A binder for this site on a Bacillaceae ferredoxin has to reconcile two kinds of chemistry. Acidic side chains, which are costly to remove from water, lie among nonpolar residues and short loops whose small side chains leave the backbone accessible. The binder here is an antibody Fv, and each candidate is made by mutating the baseline, the best design so far. All structures and outcomes come from computational prediction and assessment of the interface, and none is measured.

The target sequence is MMPYFTWVDKETCIACGLCGAIAENVFDYDDEGLAYGKLDCNKGTSPIPTEDEEEFMEAYESCPTESIKKQSSPYR

The starting design is VH: QVQLKESGPGLVAPSQSLSITCTVSGFSLTISEVHWVRQPPGKGLEWLGVIWIRGRPHYNSALMSRVSISKDNSKSQVFLKMKSLQTDDTAMYYCARTHFDTGVIGGQSLYWGQGTSVTVSS VL: QAVVTQESALTTSPGETVTLTCRSSTGAITDRHFPNWVQEKPDHLFTGLIGGTSNRMPGVPARFSGSLIGDKAALTITGAQTEDEAIYFCALRYKSAWVFGGGTKLTVL

A model of the two together, with the target as the first chain:
């Protein structure tokens, strides 16, 4: 019901490549291969669009280091 | 050493259900995903689904009404269940682990179980 | 849906270099498809060879190498041996799934 907000903790990300493959509209990779939330330059302030929520949740569940963060309100 | 071993019923009557257990060692299910794949006789490989580290499964859309994947991390076991089996579900069934390489962009390596044969016949 | 295509059969001789290829219907294969190469020997024994473009898996002989050539993934066997007679599958990662090619039967005569 409520939208999700997300960012990636680059200090724990291992550049595994899953999240951008699963949720290409939500995540991209920087020059070092680390994932980031592309909607808002990894700030966690833009709501994930409804059409992207299923793939986002899949990516969130797949992250082997739990580096993808998720909450129902914007990150400050 | 990474090992995966499937254990299943061998022979199943049509319309019955299938349960296969994948027992793993040399890695933890809390940090690794496991896939299920089958190969019908004389045919190619068909991906059935995956179970993520957090316990959420994702299935091949063509089979999702009949397939269930679950796991027990403390027992190092992953479970495949399929219902309403027919003769064309006869196949070798495999579990496979994806290993993620640190420091290599795109490093994902498949480790395979030895497979278990399932025949669906009256 | 992605269709992954491989040569159905290739023949080589001991000592020769042979290259197997893997093509995707969606376009060029990249490192982000994590191309894997898997060897099947009798009876239904699957062994991973390459785990992401060129990464040779532990214990795999050095004669096996993986690469990207143009739009395709490739497995090269440099100095083929008779025990390399097998079926070789290419696997590509698409979202949550591994998508497999139809396999190449390699004969070593």
């Amino acid at each position: 019901m409520m939208p999700y907000f997300t960012w990636v903790d680059k200090e724990t990300c291992i550049a595994c490549g899953l999240c951008g493959a699963i949720a290409e509209n939500v995540f991209d990779y920087d020059d070092e291969g680390l994932a980031y939330g592309k909607l808002d330059c990894n700030k966690g302030t833009s709501p994930i669009p409804t059409e992207d929520e299923e793939e986002f949740m899949e990516a969130y569940e797949s992250c082997p280091t739990e580096s993808i963060k998720k909450q129902s309100s914007p990150y400050r | 050493q990474v090992q995966l071993k499937e254990s299943g019923p061998g022979l199943v009557a049509p319309s019955q259900s299938l349960s296969i257990t994948c027992t793993v060692s040399g890695f933890s299910l809390t940090i690794s995903e496991v896939h299920w794949v089958r190969q019908p006789p004389g045919k190619g490989l068909e991906w059935l689904g995956v179970i993520w580290i957090r316990g959420r499964p994702h299935y091949n859309s063509a089979l999702m009404s009949r397939v269930s994947i679950s796991k027990d991390n403390s027992k190092s076991q992953v479970f495949l269940k399929m219902k309403s089996l027919q003769t064309d579900d006869t196949a070798m069934y495999y579990c496979a682990r994806t290993h993620f390489d640190t420091g290599v962009i795109g490093g994902q390596s498949l480790y395979w179980g030895q497979g278990t044969s399932v025949t669906v016949s009256s | 849906q992605a269709v992954v295509t491989q040569e159905s059969a290739l023949t080589t001789s001991p000592g020769e270099t042979v290259t197997l290829t893997c093509r995707s219907s969606t376009g060029a294969i990249t490192d982000r498809h994590f191309p894997n190469w898997v060897q099947e020997k009798p009876d239904h024994l699957f062994t991973g060879l390459i785990g992401g473009t060129s990464n040779r898996m532990p214990g795999v002989p050095a004669r096996f190498s993986g690469s990207l050539i143009g739009d395709k993934a490739a497995l090269t066997i440099t100095g083929a041996q008779t025990e390399d007679e097998a079926i070789y599958f290419c696997a590509l990662r698409y979202k949550s799934a591994w998508v497999f090619g139809g396999g190449t039967k390699l004969t070593v005569l």

Numbering runs sequentially along each chain rather than following an antibody scheme. Binder residues are labelled heavy or light, and unlabelled residues belong to the target.

## Candidate 1: heavy I105F

Heavy I105F places an aromatic ring in CDR-H3, where the isoleucine makes no consistent contact with the target. The mutation is thought to leave the antibody better able to bind, and it enters the baseline.

The phenylalanine lies against A15, G17, Y29 and G33. Heavy G106 also gains a backbone-to-backbone hydrogen bond with A15, light R32 a salt bridge with D28, and light R93 a contact with L18. The flat ring probably covers a surface that the shorter, branched isoleucine cannot reach.

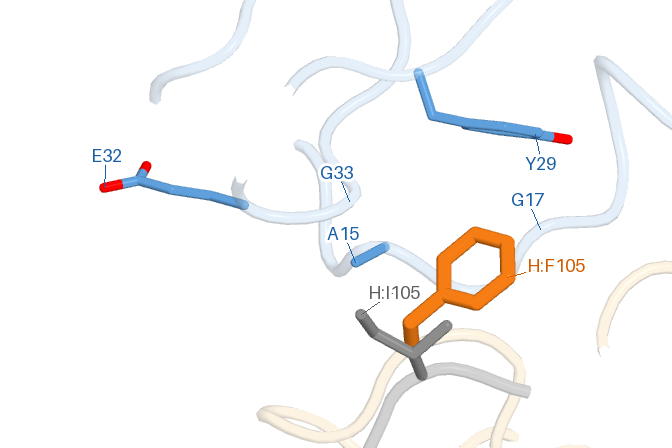
Heavy I105F is shown with the old side chain in gray, the new one in orange, and target A15, G17, Y29, E32 and G33 in blue. Dashes in these pictures mark polar contacts in a single prediction; the discussion ignores those that don't recur across predictions.

## Candidate 2: heavy D101V/G106Y/G107A

All three mutations fall in CDR-H3. Heavy D101 grazes I14, heavy G106 bonds to the backbone of A15, and heavy G107 grazes C16. Per the model, the combination probably lowers affinity sharply, and it is set aside.

Heavy Y106 rests on G17 but lacks the backbone bond, while the valine and alanine find no stable partner. Heavy F105 loses G17, and heavy R54 loses its hydrogen bond to Y60. The loop may need the compactness and flexibility of glycine, although no single mutation can be blamed.

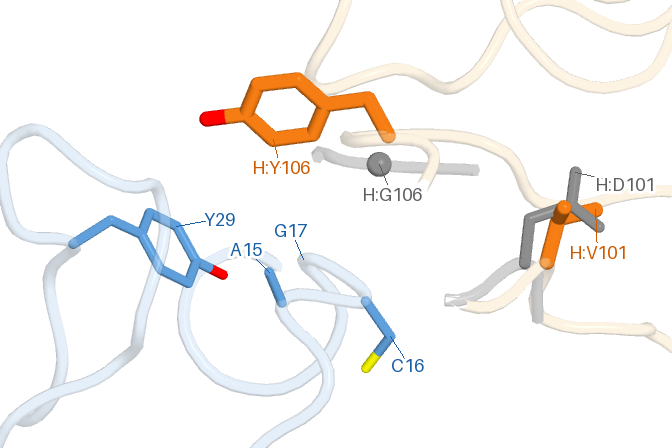
Heavy G106Y and heavy D101V are shown with target A15, C16, G17 and Y29.

## Candidate 3: heavy W52T

Heavy W52T shrinks a CDR-H2 tryptophan that contacts the helical residues I22, E58, E61 and S62 and hydrogen-bonds to E58. The prediction marks this as a decided loser for binding, so tryptophan stays.

The variant cannot be placed reliably on the target, leaving its contacts unknown. Threonine is presumably too small to replace an indole that both spans several residues and donates a hydrogen bond.

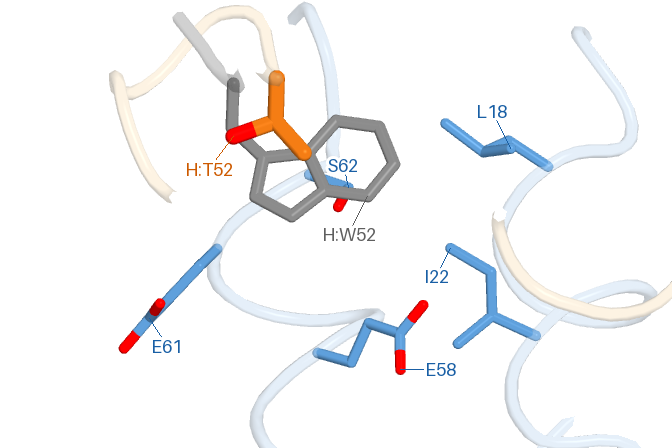
Heavy W52T is shown with target L18, I22, E58, E61 and S62.

## Candidate 4: light R93L

Light R93L replaces a CDR-L3 arginine that leans on L18. All told, the variant is predicted to bind more weakly, and the baseline stands.

The leucine only brushes L18 and A21. Heavy F100 gains contact with I14 and heavy Q108 with L18, but a salt bridge between heavy R56 and E58 disappears. With these neighbors, the shorter side chain appears to fit loosely, which need not hold in other surroundings.

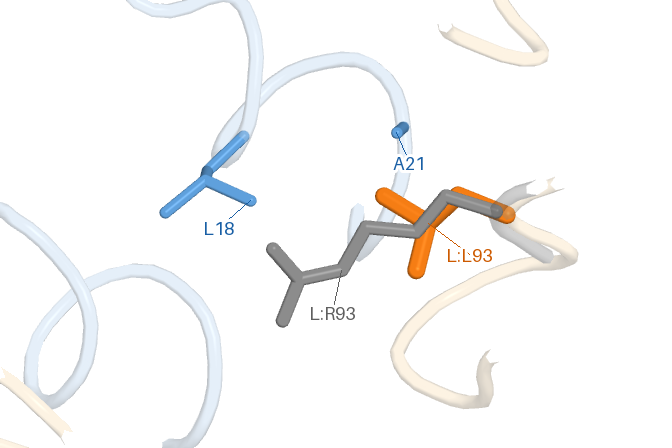
Light R93L is shown with target L18 and A21.

## Candidate 5: heavy H58W

Heavy H58W enlarges a CDR-H2 histidine that both touches and hydrogen-bonds to target E58. Computed binding strength seems lower than for the baseline, and the histidine is kept.

The new tryptophan still touches E58 but makes no hydrogen bond. Although light S96 gains one to that glutamate, heavy W52 loses its own, along with its I22 contact, and heavy R56 loses its salt bridge. The larger ring probably crowds the groups gathered around E58.

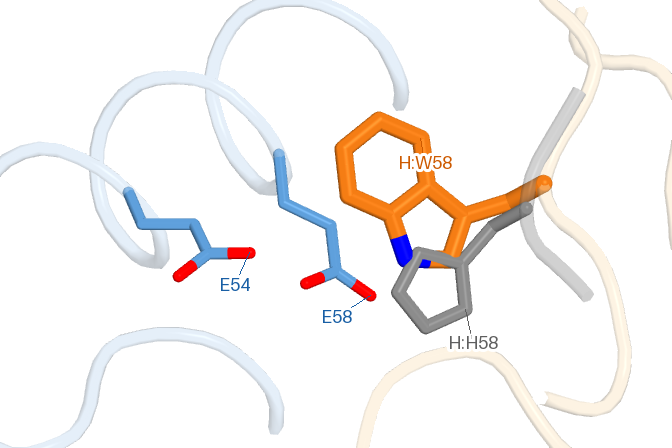
Heavy H58W is shown with target E54 and E58.

## Candidate 6: light R32M

Light R32M removes the charge from a CDR-L1 residue that pairs with D28 and lies against Y29, both on a target strand. The variant's modelled affinity is seemingly far lower than the baseline's, and it is dropped.

Methionine keeps the Y29 contact and adds A21, but it cannot form the salt bridge. Because packing survives, the lost charge pair is the likeliest explanation.

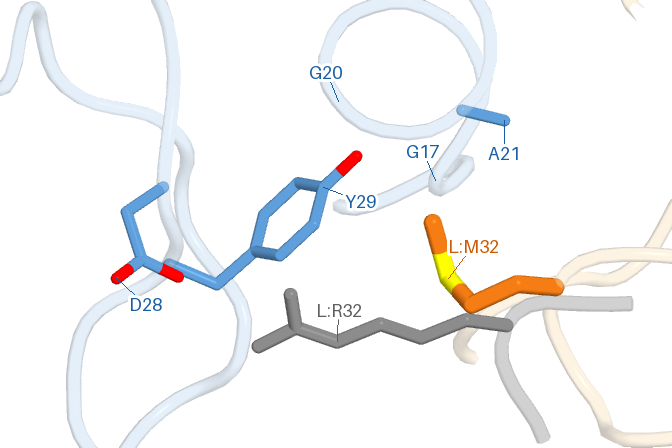
Light R32M is shown with target G17, G20, A21, D28 and Y29.

## Candidate 7: light K95F

Light K95F substitutes phenylalanine for a CDR-L3 lysine that forms a salt bridge with E55. The mutation is expected to leave the antibody much less able to bind, and it is not adopted.

No dependable arrangement of the complex emerges. Plausibly, a rigid nonpolar ring is a poor neighbor for a carboxylate that previously had a flexible, positive partner.

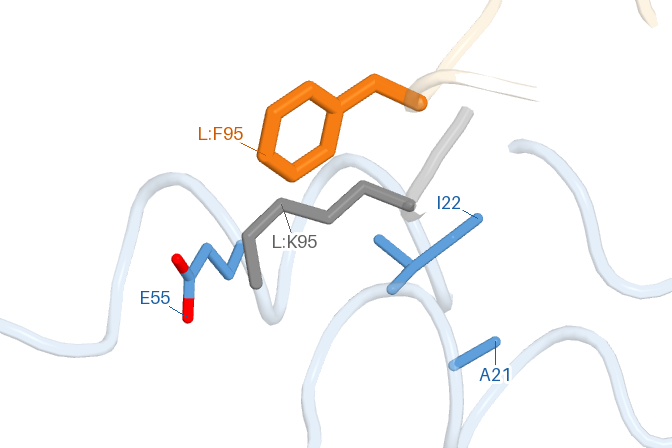
Light K95F is shown with target A21, I22 and E55.

## Candidate 8: light K95Y

Light K95Y replaces the same partner of E55 with a ring that bears a hydroxyl. According to the model, this probably reduces affinity greatly, so lysine remains.

The binding geometry is again too uncertain to describe. Together, the two aromatic substitutions suggest that a hydroxyl cannot make up for lysine's charge or its slender shape.

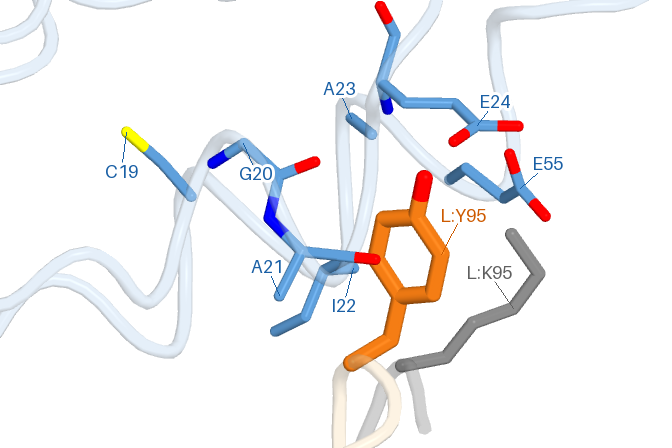
Light K95Y, overlaid on the baseline's pose, is shown with target C19, G20, A21, I22, A23, E24 and E55.

## Candidate 9: heavy W52F

Heavy W52F puts a smaller aromatic residue in place of the tryptophan that spans I22, E58, E61 and S62. This counts as a loser for predicted binding by a wide margin, and the baseline is unchanged.

As with threonine, the model settles on no trustworthy placement. Aromatic character alone appears insufficient, and the position may require the indole's breadth, its hydrogen bond to E58, or both.

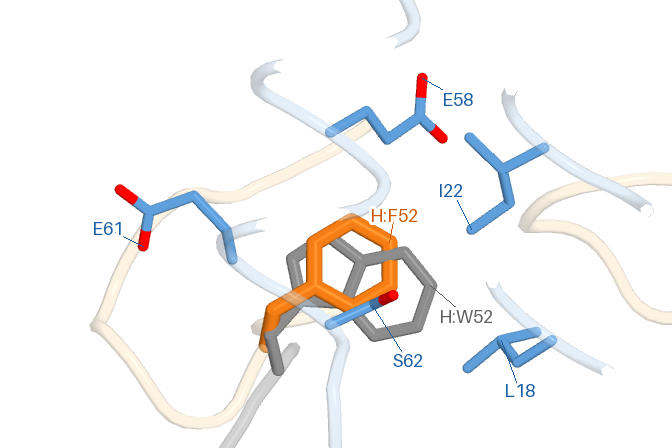
Heavy W52F is shown with target L18, I22, E58, E61 and S62.

## Candidate 10: heavy E33D

Heavy E33D removes one methylene from a CDR-H1 glutamate that only skims L18. On balance, the variant is computed to bind more strongly, and it becomes the baseline.

The aspartate touches L18 just as faintly, so its own contacts do not explain the gain. Elsewhere, heavy W52 reaches L18, light S96 hydrogen-bonds to E58, and heavy R56 gains M57 while giving up its salt bridge with E58. The shorter acid may let surrounding residues settle differently.

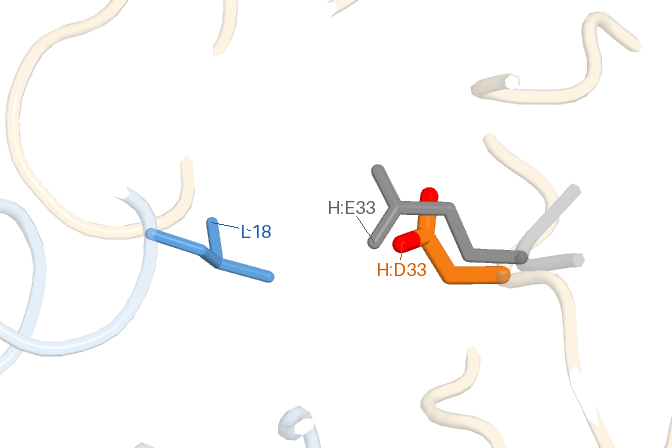
Heavy E33D is shown with target L18.

## Candidate 11: heavy I31V/heavy R56E/light R32F

Heavy I31, in CDR-H1, scarcely meets P64. Heavy R56, in CDR-H2, lies along M57, E58 and E61, while light R32 engages D28 and Y29. With all three mutated, predicted binding appears weaker than for the baseline, and the set is discarded.

The valine remains peripheral. Heavy E56 brings a negative charge close to E61, and light F32 retains Y29 without the D28 salt bridge. Light F34 gains A21 and light K95 gains I22, while heavy W52 loses L18. Poorer charge matching is a reasonable inference, although the contributions are not separated here.

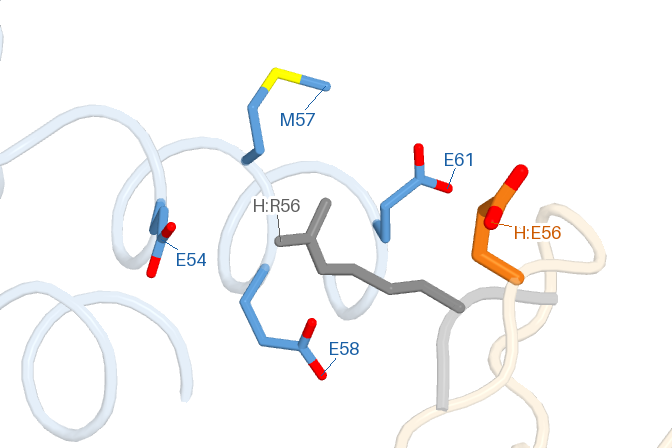
Heavy R56E is shown with target E54, M57, E58 and E61.

## Candidate 12: heavy I31V

Heavy I31V now appears alone, trimming the isoleucine at the fringe of P64. Its modelled affinity is seemingly about the same as the baseline's, and isoleucine is retained.

Valine makes the same marginal contact. This suggests that the preceding candidate's loss arises from one or both arginine replacements.

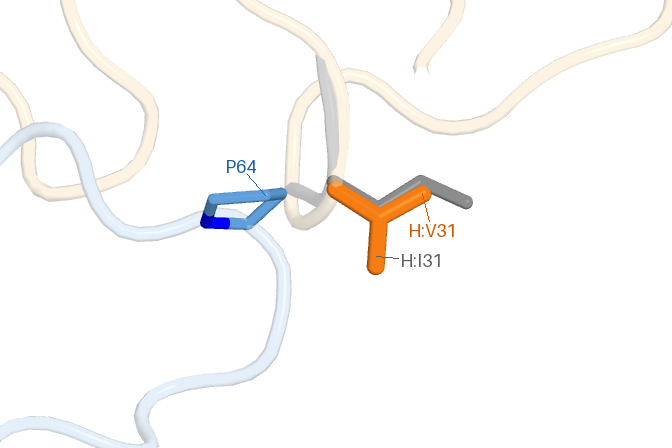
Heavy I31V is shown with target P64.

## Candidate 13: light S96L

Light S96L exchanges a small CDR-L3 serine, hydrogen-bonded to E58, for leucine. The mutation is predicted to leave the antibody far less able to bind, so serine stays.

Leucine contacts I22 and E58 without the hydrogen bond, and heavy W52 loses its packing against L18 and E58. Heavy R56 trades M57 for a salt bridge with E58, and light F34 gains A21. The added bulk probably disturbs the tryptophan while setting nonpolar surface against a carboxylate.

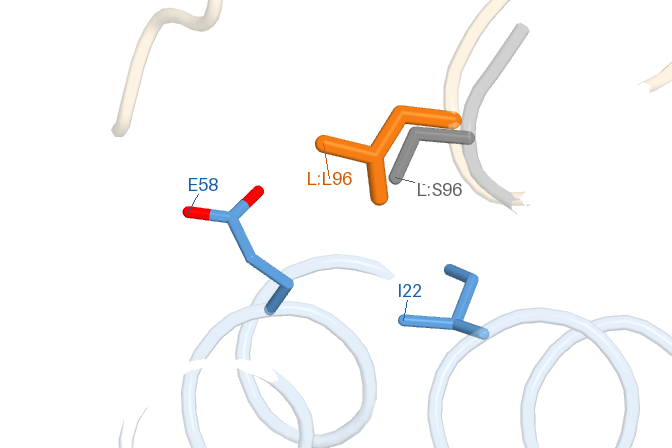
Light S96L is shown with target I22 and E58.

## Candidate 14: heavy R56E/light F34W/light R93H

This candidate reverses the charge of heavy R56 beside M57, E58 and E61, enlarges light F34 in CDR-L1 where it meets G17, and puts histidine in place of light R93 against L18. Per the model, the set probably lowers affinity severely, and none of it is kept.

The complex is too uncertain for contacts to be assigned. Repulsion from the acidic helix and crowding near G17 are both possible, but neither is isolated.

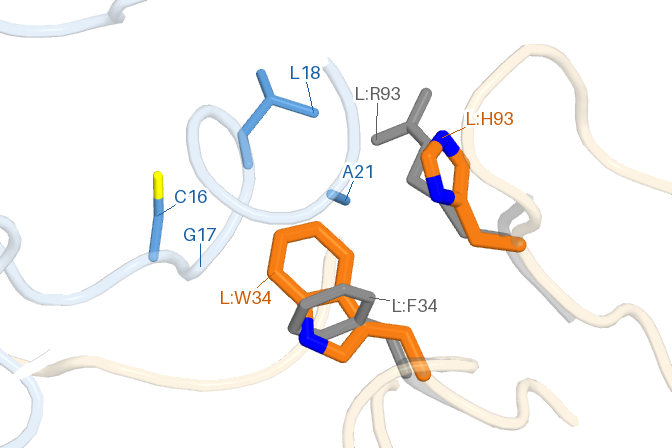
Light F34W and light R93H, overlaid on the baseline's pose, are shown with target C16, G17, L18 and A21.

## Candidate 15: heavy F100Y/light F34L/light R93L

Heavy F100Y adds a hydroxyl to a CDR-H3 ring that contacts C16, L18 and P64. Leucines replace light F34, against G17, and light R93, against L18. The prediction makes this combination a winner for binding, and all three mutations join the baseline.

Heavy Y100 keeps the ring's contacts and adds I14, light L34 still meets G17, and light L93 rests on A21. Heavy I53 reaches E66, and salt bridges form from heavy R56 to E58 and from light K95 to E24. In exchange, heavy W52 loses packing against I22 and E58, and light S96 loses its hydrogen bond. Since light R93L alone is unfavorable on an earlier baseline, its effect may depend on its neighbors or be outweighed by the other mutations. The credit belongs to the set.

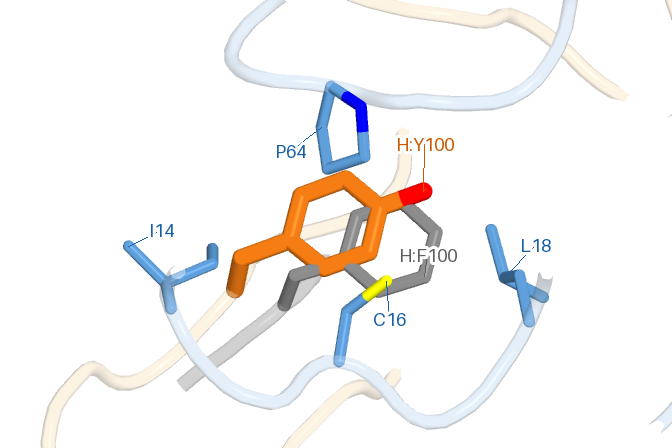
Heavy F100Y is shown with target I14, C16, L18 and P64.

## The resulting design and the target's preferences

The best design overall carries heavy E33D/F100Y/I105F and light F34L/R93L. Its interface is modelled with confidence, and it is predicted to bind far better than the starting design.

Its sequence is VH: QVQLKESGPGLVAPSQSLSITCTVSGFSLTISDVHWVRQPPGKGLEWLGVIWIRGRPHYNSALMSRVSISKDNSKSQVFLKMKSLQTDDTAMYYCARTHYDTGVFGGQSLYWGQGTSVTVSS VL: QAVVTQESALTTSPGETVTLTCRSSTGAITDRHLPNWVQEKPDHLFTGLIGGTSNRMPGVPARFSGSLIGDKAALTITGAQTEDEAIYFCALLYKSAWVFGGGTKLTVL

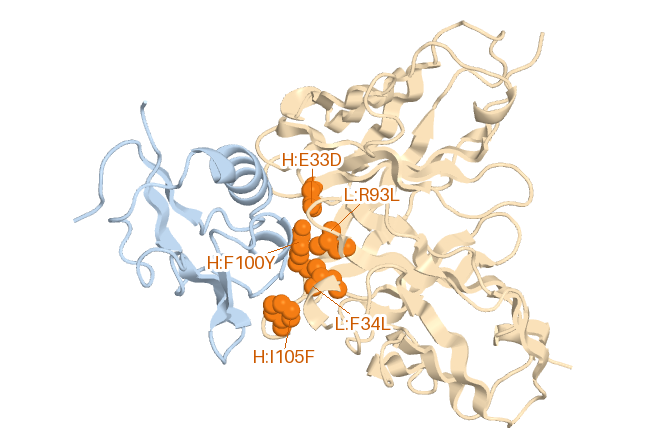
The whole final complex is shown with the target in pale blue, the binder in pale orange, and side chains that differ from the start as orange spheres.

The predictions favor aromatic side chains at particular sites: tryptophan at heavy 52, hydrogen-bonded to E58, phenylalanine at heavy 105 against G17, Y29 and G33, and a ring at heavy 100 over C16, L18 and P64. The preferred CDR-H3 also bonds to the target's backbone through heavy G106 and heavy Q108. Aspartate is favored over glutamate at heavy 33, while the leucines at light 34 and light 93 are supported only together with heavy Y100.

Against the acidic residues, the favored design presents positive charges, with light R32 at D28, light K95 at E24 and E55, heavy R56 at E58, and heavy R54 at E66. Single mutations support the two light-chain positions, whereas heavy R56 is changed only in combinations and heavy R54 is untested. The predictions disfavor removing or reversing the tested charges, shrinking heavy W52, and adding bulk near E58 at heavy 58 or light 96. Less directly, they also argue against replacing the glycines at heavy 106 and heavy 107.